# Substitutions in a helical minibinder against a Bacteroidota acetyltransferase

A histidine stands out on the surface of this target, an acetyltransferase from Bacteroidota. It projects from a helix beside a valine and a leucine, with a tryptophan nearby, and its ring offers both a flat face and a hydrogen-bonding edge. The binder is a three-helix protein of 68 residues. All structures and binding outcomes here are predictions, with no experimental measurements behind them.

Target sequence: MGINSRSVINQLILVNMHTSIINTGRMFVIREEGLESYLAYRIRGQELDLYSAYVPEVHRGRGYASQLILHGIHFAVLHGFRVKANCPAAEAYIRRNPEWHYTLAVAENA

Starting design: MSAIERFFARFLERLESGKLTSPEEFREAFKEFRKVVREHAKSPEEQALAFRYLEIMSAAARAFMRSQ

The predicted pose of the binder on its target:
Amino acid sequence: MGINSRSVINQLILVNMHTSIINTGRMFVIREEGLESYLAYRIRGQELDLYSAYVPEVHRGRGYASQLILHGIHFAVLHGFRVKANCPAAEAYIRRNPEWHYTLAVAENA
Amino acid sequence: MSAIERFFARFLERLESGKLTSPEEFREAFKEFRKVVREHAKSPEEQALAFRYLEIMSAAARAFMRSQ
């Protein structure tokens, strides 16, 4: 009965929250406990290039890099960008989450 | 109901009734949602709603993939 029961659906709605992610126009940012984690991006035509991620050491293990990368992917989906995963965290996230492979830009030799 | 809200309600019905049974069906839902959002999400409020709905759809897809 995996994810198909009404109880599971309600739980997904209730717990789909809430690290607040701010878009500065150049990066997606999590601000927590006076520190910043970020994913830097740039838009080149119809490509969203996710090129640098940083999480302070004291915040590692909280899933912030994954949250930032997923936020960037959602941004690309809603605005019609294709994604370039040009940092190790974004590459690893995409590799672990194949439902997003269709969003990737055409690969070039890197 | 807006087109975005109608789409999301149908997505939830499909999820609840077990009609989303493969990764491909989730990917197709994401593609169709983008089309609806592009055509109908005009205001900042509608765009924010669309973002929230996509987050829930994404969480459902992740839960499905982990249950395989």
């Amino acid at each position: 009965m995996g994810i198909n029961s009404r109880s599971v659906i309600n739980q997904l709605i209730l717990v789909n929250m809430h690290t607040s992610i701010i878009n500065t126009g150049r990066m997606f940012v999590i601000r927590e406990e006076g520190l910043e984690s970020y994913l830097a991006y740039r838009i080149r035509g119809q490509e969203l290039d996710l090129y640098s991620a940083y999480v302070p050491e004291v915040h590692r293990g909280r899933g912030y890099a994954s949250q930032l990368i997923l936020h960037g992917i959602h941004f690309a989906v809603l605005h019609g960008f294709r994604v370039k995963a040009n940092c190790p965290a974004a590459e690893a996230y995409i590799r672990r989450n194949p439902e997003w492979h269709y969003t990737l830009a055409v690969a070039e030799n890197a | 109901m807006s087109a975005i809200e109608r789409f999301f309600a149908r997505f939830l019905e499909r999820l609840e009734s077990g009609k989303l049974t493969s990764p491909e069906e989730f990917r197709e839902a994401f593609k169709e949602f983008r089309k609806v959002v592009r055509e109908h999400a005009k205001s900042p409020e509608e765009q924010a709603l669309a973002f929230r709905y996509l987050e829930i759809m994404s969480a459902a897809a992740r839960a499905f993939m982990r249950s395989q």

In the starting model, binder helix 3 lies over this histidine, target His74, and hydrogen-bonds to it through Ser58. Helix 2 spans target Leu78, Trp100 and Tyr102, while helix 1 meets target Ile3, Arg6 and Ile9. Each mutant is built on and compared with the working design, the best sequence so far.

## 1. Gln47Phe

Predicted binding is greatly improved. Gln47, on binder helix 3, has no lasting partner, whereas phenylalanine rests against target His79. An aromatic ring can cover a histidine more effectively than a flexible amide, which probably adds buried surface at this edge of the site. Gln47Phe enters the working design.

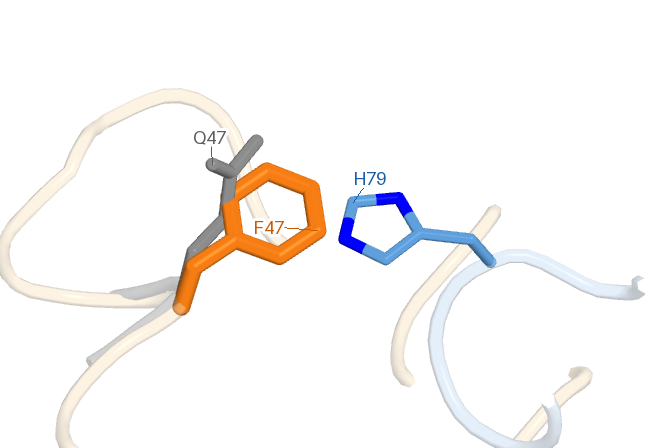
Gln47Phe beside target His79, with the old side chain in gray, the new one in orange and the target residue in blue. Here and below, any dashes link polar atoms that lie close in one sampled model; the text goes by what most predictions agree on, which may be fewer bonds.

## 2. Phe51Leu

This substitution is predicted to destabilize the complex strongly and is dropped. From helix 3, leucine reaches the same target residues as phenylalanine: His71, His74, Phe75 and Leu78. The smaller side chain presumably fills this ring-lined hollow less well. Binder Phe30 and Lys31 also lose target Trp100 and Tyr102, respectively, and new hydrogen bonds elsewhere do not compensate.

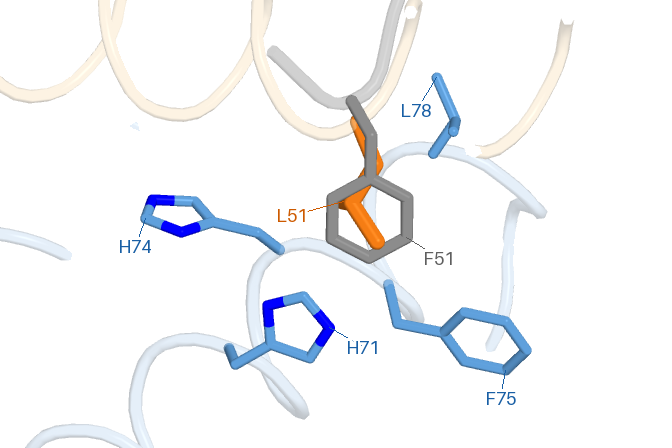
Phe51Leu among target His71, His74, Phe75 and Leu78.

## 3. Arg27Met+Phe51Leu+Ala59Phe

The modelled interface deteriorates sharply, and the mutant is set aside. The binder shifts position, with Phe59 on helix 3 engaging target Leu12 and Val15. However, Met27 on helix 2 gives up target Tyr102 and only grazes Glu99, and binder Leu51 misses target Phe75. Phe51Leu is unfavorable alone and may account for the loss, so the other substitutions cannot be judged.

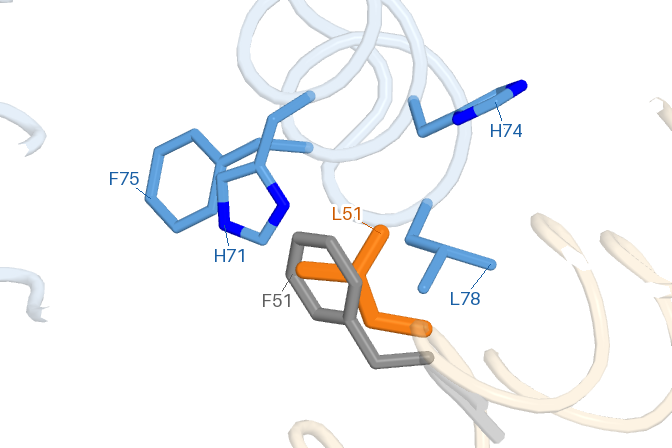
Phe51Leu in the triple mutant, with target His71, His74, Phe75 and Leu78.

## 4. Ala60Tyr

The mutant is predicted to bind much worse. Ala60 on helix 3 lightly brushes target Ile3 and Leu12, but tyrosine finds no stable contact. On helix 1, binder Leu15 leaves target Ile9, and binder Glu16 loses its salt bridge to target Arg6. The bulky ring may disturb how this end of the binder sits. Alanine stays.

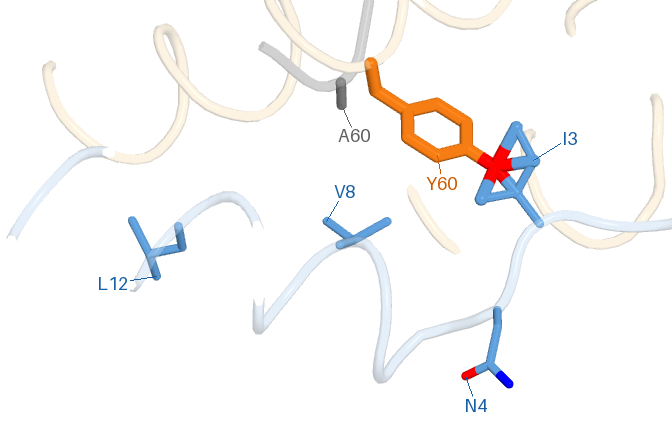
Ala60Tyr near target Ile3, Asn4, Val8 and Leu12.

## 5. Phe30Leu+Val37Met+Ala50Tyr

This combination is computed to be highly unfavorable and is discarded. In the working design, Phe30 lies against target Trp100 and Tyr102, while binder Val37 and, marginally, Ala50 meet target Leu78. The mutant cannot be placed reliably on the target. Lost aromatic packing and crowding around Leu78 are plausible causes, but neither is isolated.

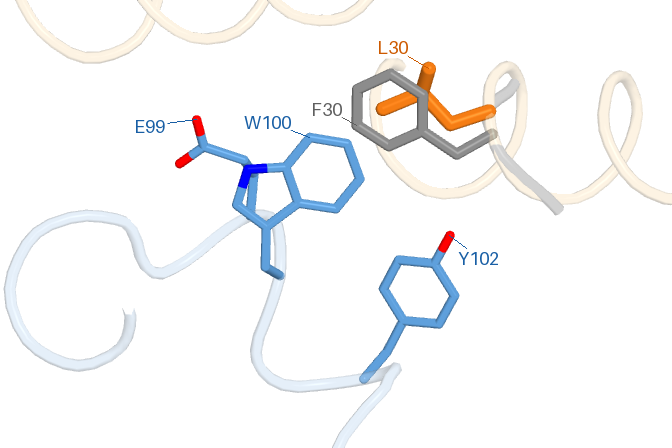
Phe30Leu, overlaid on the working design's pose, with target Glu99, Trp100 and Tyr102.

## 6. Arg62Lys

Predicted binding is essentially unchanged. Arg62 on helix 3 skims target Leu70, Tyr93, Asn97 and Glu99. Lysine preserves the positive charge and hydrogen-bonds to Asn97, while binder Glu16 loses its packing against target Arg6. A peripheral hydrogen bond competes with water and may bring little net gain. The working design keeps arginine.

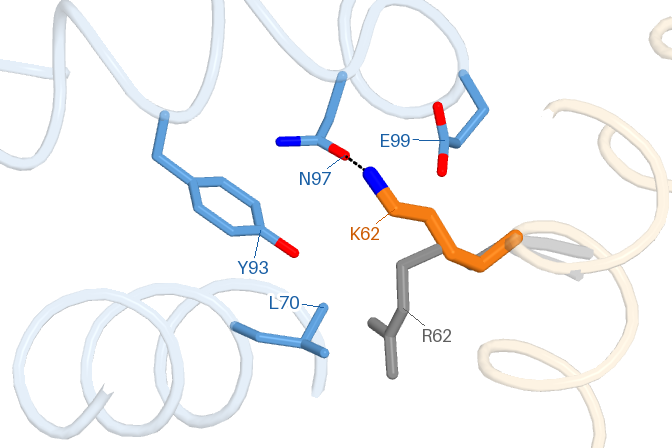
Arg62Lys with target Leu70, Tyr93, Asn97 and Glu99.

## 7. Phe30Trp

The mutant is predicted to bind about as well as the working design. On helix 2, tryptophan meets target Trp100 and Tyr102 just as phenylalanine does, suggesting that either large ring suits this aromatic patch. Elsewhere, hydrogen bonds form to target His71 and Tyr93, while binder Leu15 and Val37 lose hydrophobic contacts. Phe30 is retained.

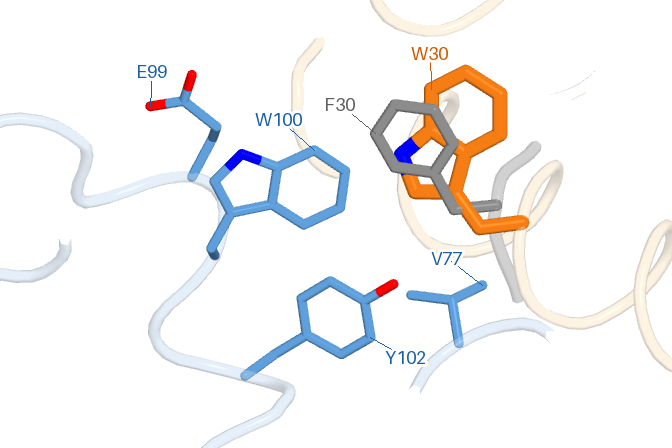
Phe30Trp with target Val77, Glu99, Trp100 and Tyr102.

## 8. Arg34Met+Ala50Trp+Phe51Tyr

Predicted binding is severely reduced, and none of these substitutions is kept. Beforehand, binder Arg34 meets target Gly80, Ala50 sits at the edge of target Leu78, and Phe51 occupies the hollow by target His74. The mutant has no dependable bound arrangement. Added bulk or a buried hydroxyl could be responsible, though contacts cannot settle the question.

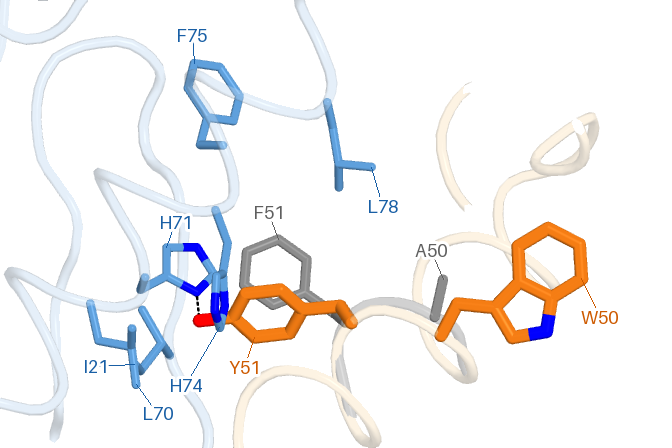
Phe51Tyr and Ala50Trp with target residues including His71, His74, Phe75 and Leu78.

## 9. Phe30Leu+Phe47Leu+Leu54Val

Together, these substitutions are predicted to destabilize the complex markedly. Each shrinks an interface side chain: Phe30 faces target Trp100 and Tyr102, Phe47 covers target His79, and Leu54 on helix 3 meets target His74, Val77 and Leu78. The binder's placement becomes uncertain, possibly because too much hydrophobic surface is removed at once. The working design stands.

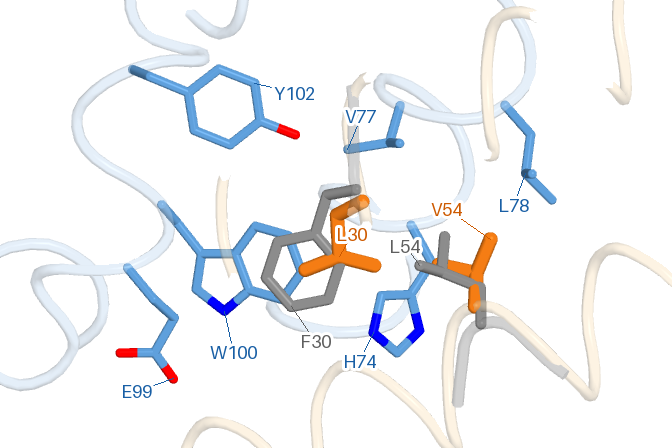
Leu54Val and Phe30Leu, overlaid on the working design's pose, with target His74, Val77, Leu78, Trp100 and Tyr102.

## 10. Lys31Phe

The substitution is computed to be strongly unfavorable and is rejected. Lys31 on helix 2 lies along target Tyr102, whereas phenylalanine holds no consistent contact. Binder Phe33 also parts from target Leu78. Lysine's flexible methylene chain may follow the tyrosine surface in a way that a bulky phenyl group cannot.

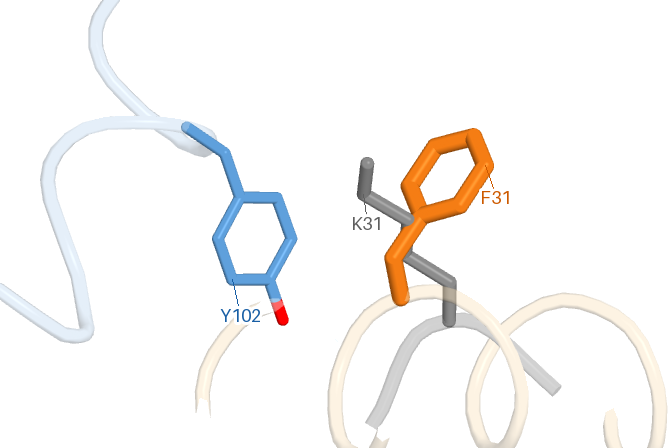
Lys31Phe beside target Tyr102.

## 11. Glu16Thr

The computed effect on binding is neutral. Glu16 on helix 1 contacts target Arg6 and Ile9 and forms a salt bridge with the arginine. The shorter threonine only brushes target Ile3 and Ser5. Binder Leu15 also loses target Ile9, while binder Ile56 gains target Leu12. The salt bridge appears dispensable, but with no gain, Glu16 stays.

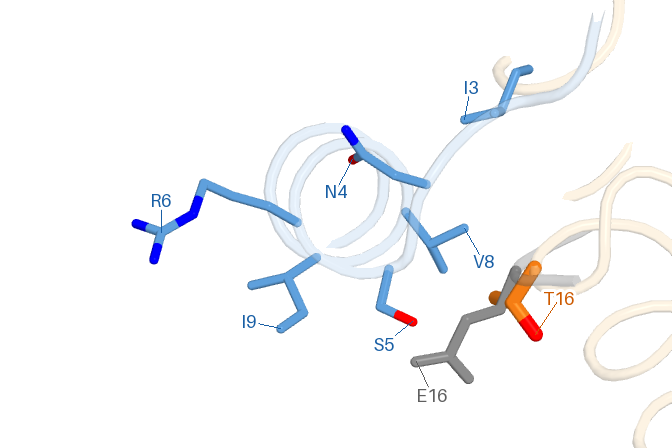
Glu16Thr with target residues including Ile3, Ser5, Arg6 and Ile9.

## 12. Leu15His+Val37Ala+Ala60Pro

This mutant is predicted to bind far worse and is not carried forward. Leu15 normally meets target Ile3 and Ile9, Val37 meets target Leu78, and Ala60 grazes target Ile3 and Leu12. No trustworthy complex emerges after the changes. Proline may disrupt helix 3, and the other substitutions reduce hydrophobic surface, but their shares are unknown.

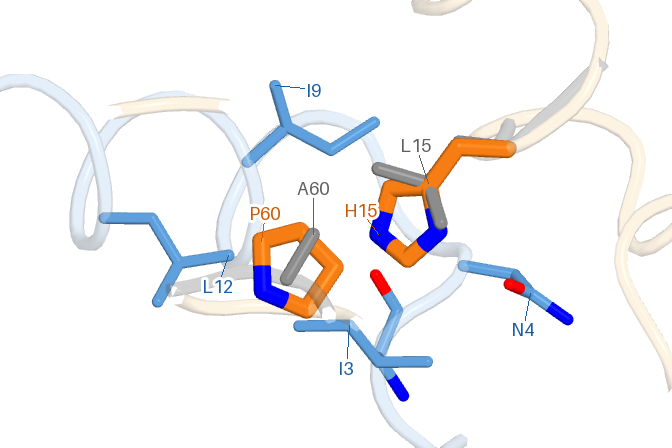
Leu15His and Ala60Pro, overlaid on the working design's pose, with target Ile3, Asn4, Ile9 and Leu12.

## 13. Leu12Gln+Phe33Met+Leu54Phe

The modelled interface improves. Phe54 keeps leucine's contacts with target His74, Val77 and Leu78 and extends to Trp100. Gln12 on helix 1 engages target Ile9 more fully than leucine does, while Met33 on helix 2 largely withdraws from target Leu78. Binder Phe47 gains that leucine as Val37 loses it, and the Glu16 salt bridge disappears.

Bridging target His74 and Trp100 with one ring is a plausible source of the gain, although this mutant does not isolate it. All three substitutions enter the working design.

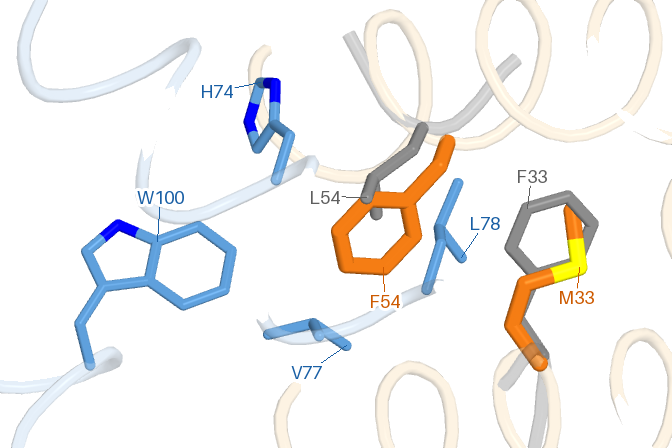
Leu54Phe and Phe33Met with target His74, Val77, Leu78 and Trp100.

## 14. Arg27Ser

Predicted binding stays about level. Arg27 on helix 2 rests against target Glu99 and Tyr102. Serine keeps the tyrosine contact and hydrogen-bonds to the Glu99 backbone, while binder Pro23 settles against target Pro98 and Glu99. These additions may offset the loss of the long side chain. Arg27 remains.

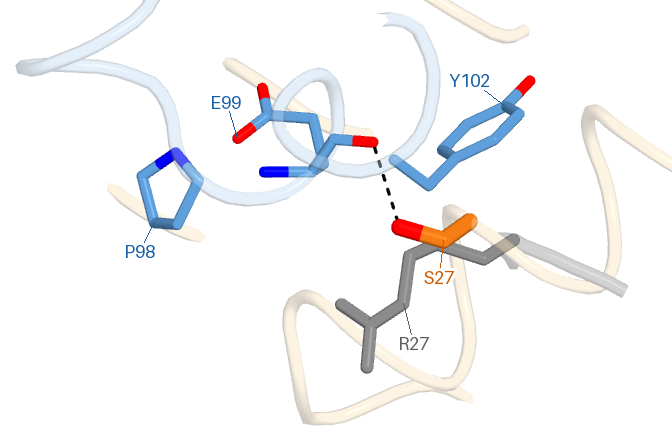
Arg27Ser with target Pro98, Glu99 and Tyr102.

## 15. Lys31His+Phe54Leu+Arg62Lys

Predicted binding is greatly reduced, so the mutant is dropped. His31 still meets target Tyr102, and Lys62 again hydrogen-bonds to target Asn97, but Leu54 falls short of target Trp100. Arg62Lys is neutral in the earlier background, so the missing ring at position 54 is the likeliest cause. A cost from His31 cannot be excluded.

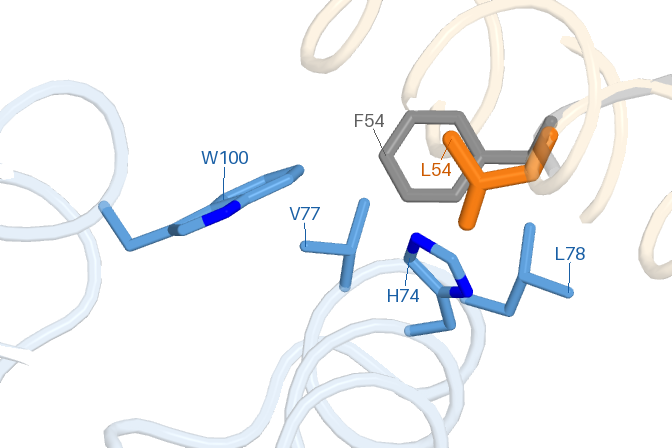
Phe54Leu with target His74, Val77, Leu78 and Trp100.

## 16. Gln12Tyr+Met33Val+Arg34Lys

The modelled interface deteriorates substantially, leaving the working design as it is. Arg34 on helix 2 runs along target Val77 through Gly80 and hydrogen-bonds to the Leu78 backbone. Lysine, lacking the broad guanidinium group, retains only the Val77 and Gly80 contacts. Binder Val33 gains target Leu78, but Tyr12 scarcely reaches target Ile9.

Binder Phe54 and Ser58 also lose target Trp100, and Phe30 loses target Tyr102. This wider loosening may explain the result, but it cannot be assigned to one substitution.

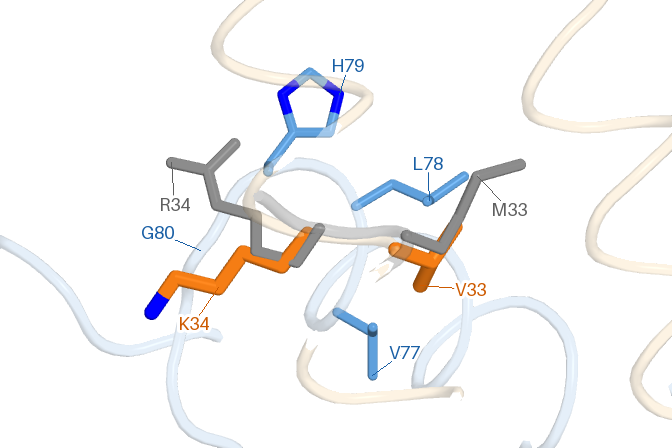
Arg34Lys and Met33Val with target Val77, Leu78, His79 and Gly80.

## 17. Phe54His

This single change is predicted to destabilize the complex severely. Phe54 lies among target His74, Val77, Leu78 and Trp100, and with histidine the model no longer settles on a binding mode. Imidazole is aromatic but smaller and more polar, so the position seems to need both size and hydrophobicity. Phenylalanine stays.

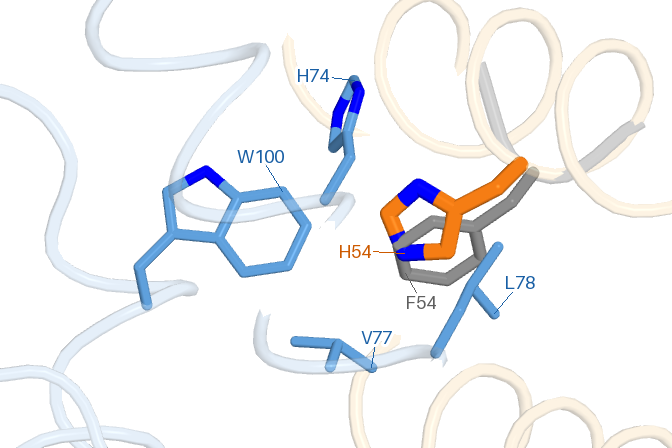
Phe54His, overlaid on the working design's pose, with target His74, Val77, Leu78 and Trp100.

## 18. Phe30Ser

The substitution is computed to be very unfavorable and is not adopted. Phe30 covers target Glu99, Trp100 and Tyr102, while serine makes no persistent contact. Binder Arg27 and Lys31 also lose target Tyr102, and Arg34 loses its hydrogen bond to the target backbone. The large ring probably helps seat this whole stretch of helix 2.

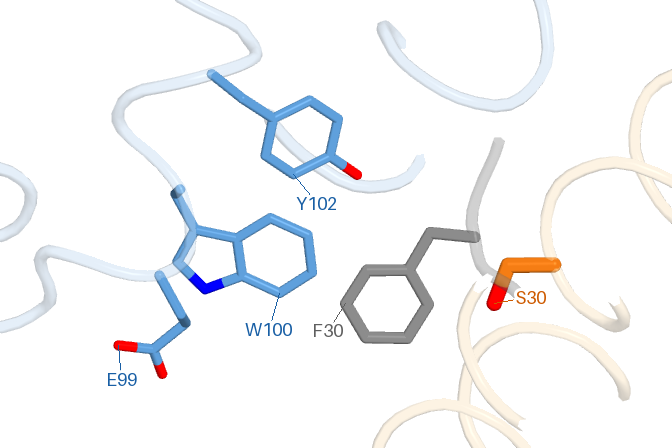
Phe30Ser with target Glu99, Trp100 and Tyr102.

## The final design

The best design is mutant 13, which carries Leu12Gln+Phe33Met+Gln47Phe+Leu54Phe and is predicted to bind far better than the start.

Final sequence: MSAIERFFARFQERLESGKLTSPEEFREAFKEMRKVVREHAKSPEEFALAFRYFEIMSAAARAFMRSQ

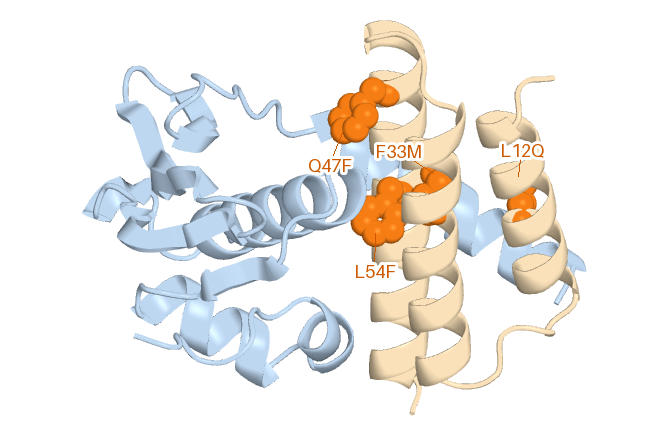
The final complex, with the target in pale blue, the binder in pale orange and the side chains that differ from the start as orange spheres.

## What this target wants from a binder

The predictions favor large hydrophobic rings across the surface around target His74, Leu78 and Trp100. On binder helix 3, Phe47 covers target Leu78 and His79, Phe51 fills the hollow by target His71 and Phe75, and Phe54 links target His74 to Trp100. On helix 2, position 30 accepts phenylalanine or tryptophan against target Trp100 and Tyr102.

Around these rings, the favored design keeps Lys31 along target Tyr102, Arg34 bonded to the target Leu78 backbone, and Ser58 bonded to target His74. The evidence for the last two is limited, since Arg34 changes only in combinations and Ser58 is never varied. Binder positions 16, 27 and 62 each tolerate the polar replacement tried, with no predicted gain.

The models argue against leucine at binder position 51, histidine at 54 and serine at 30, all of which shrink a central side chain. They also disfavor phenylalanine at 31 and tyrosine at 60, where the new rings find no partner. Aromatic bulk is expected to help only where it can lie against the target without displacing its neighbors.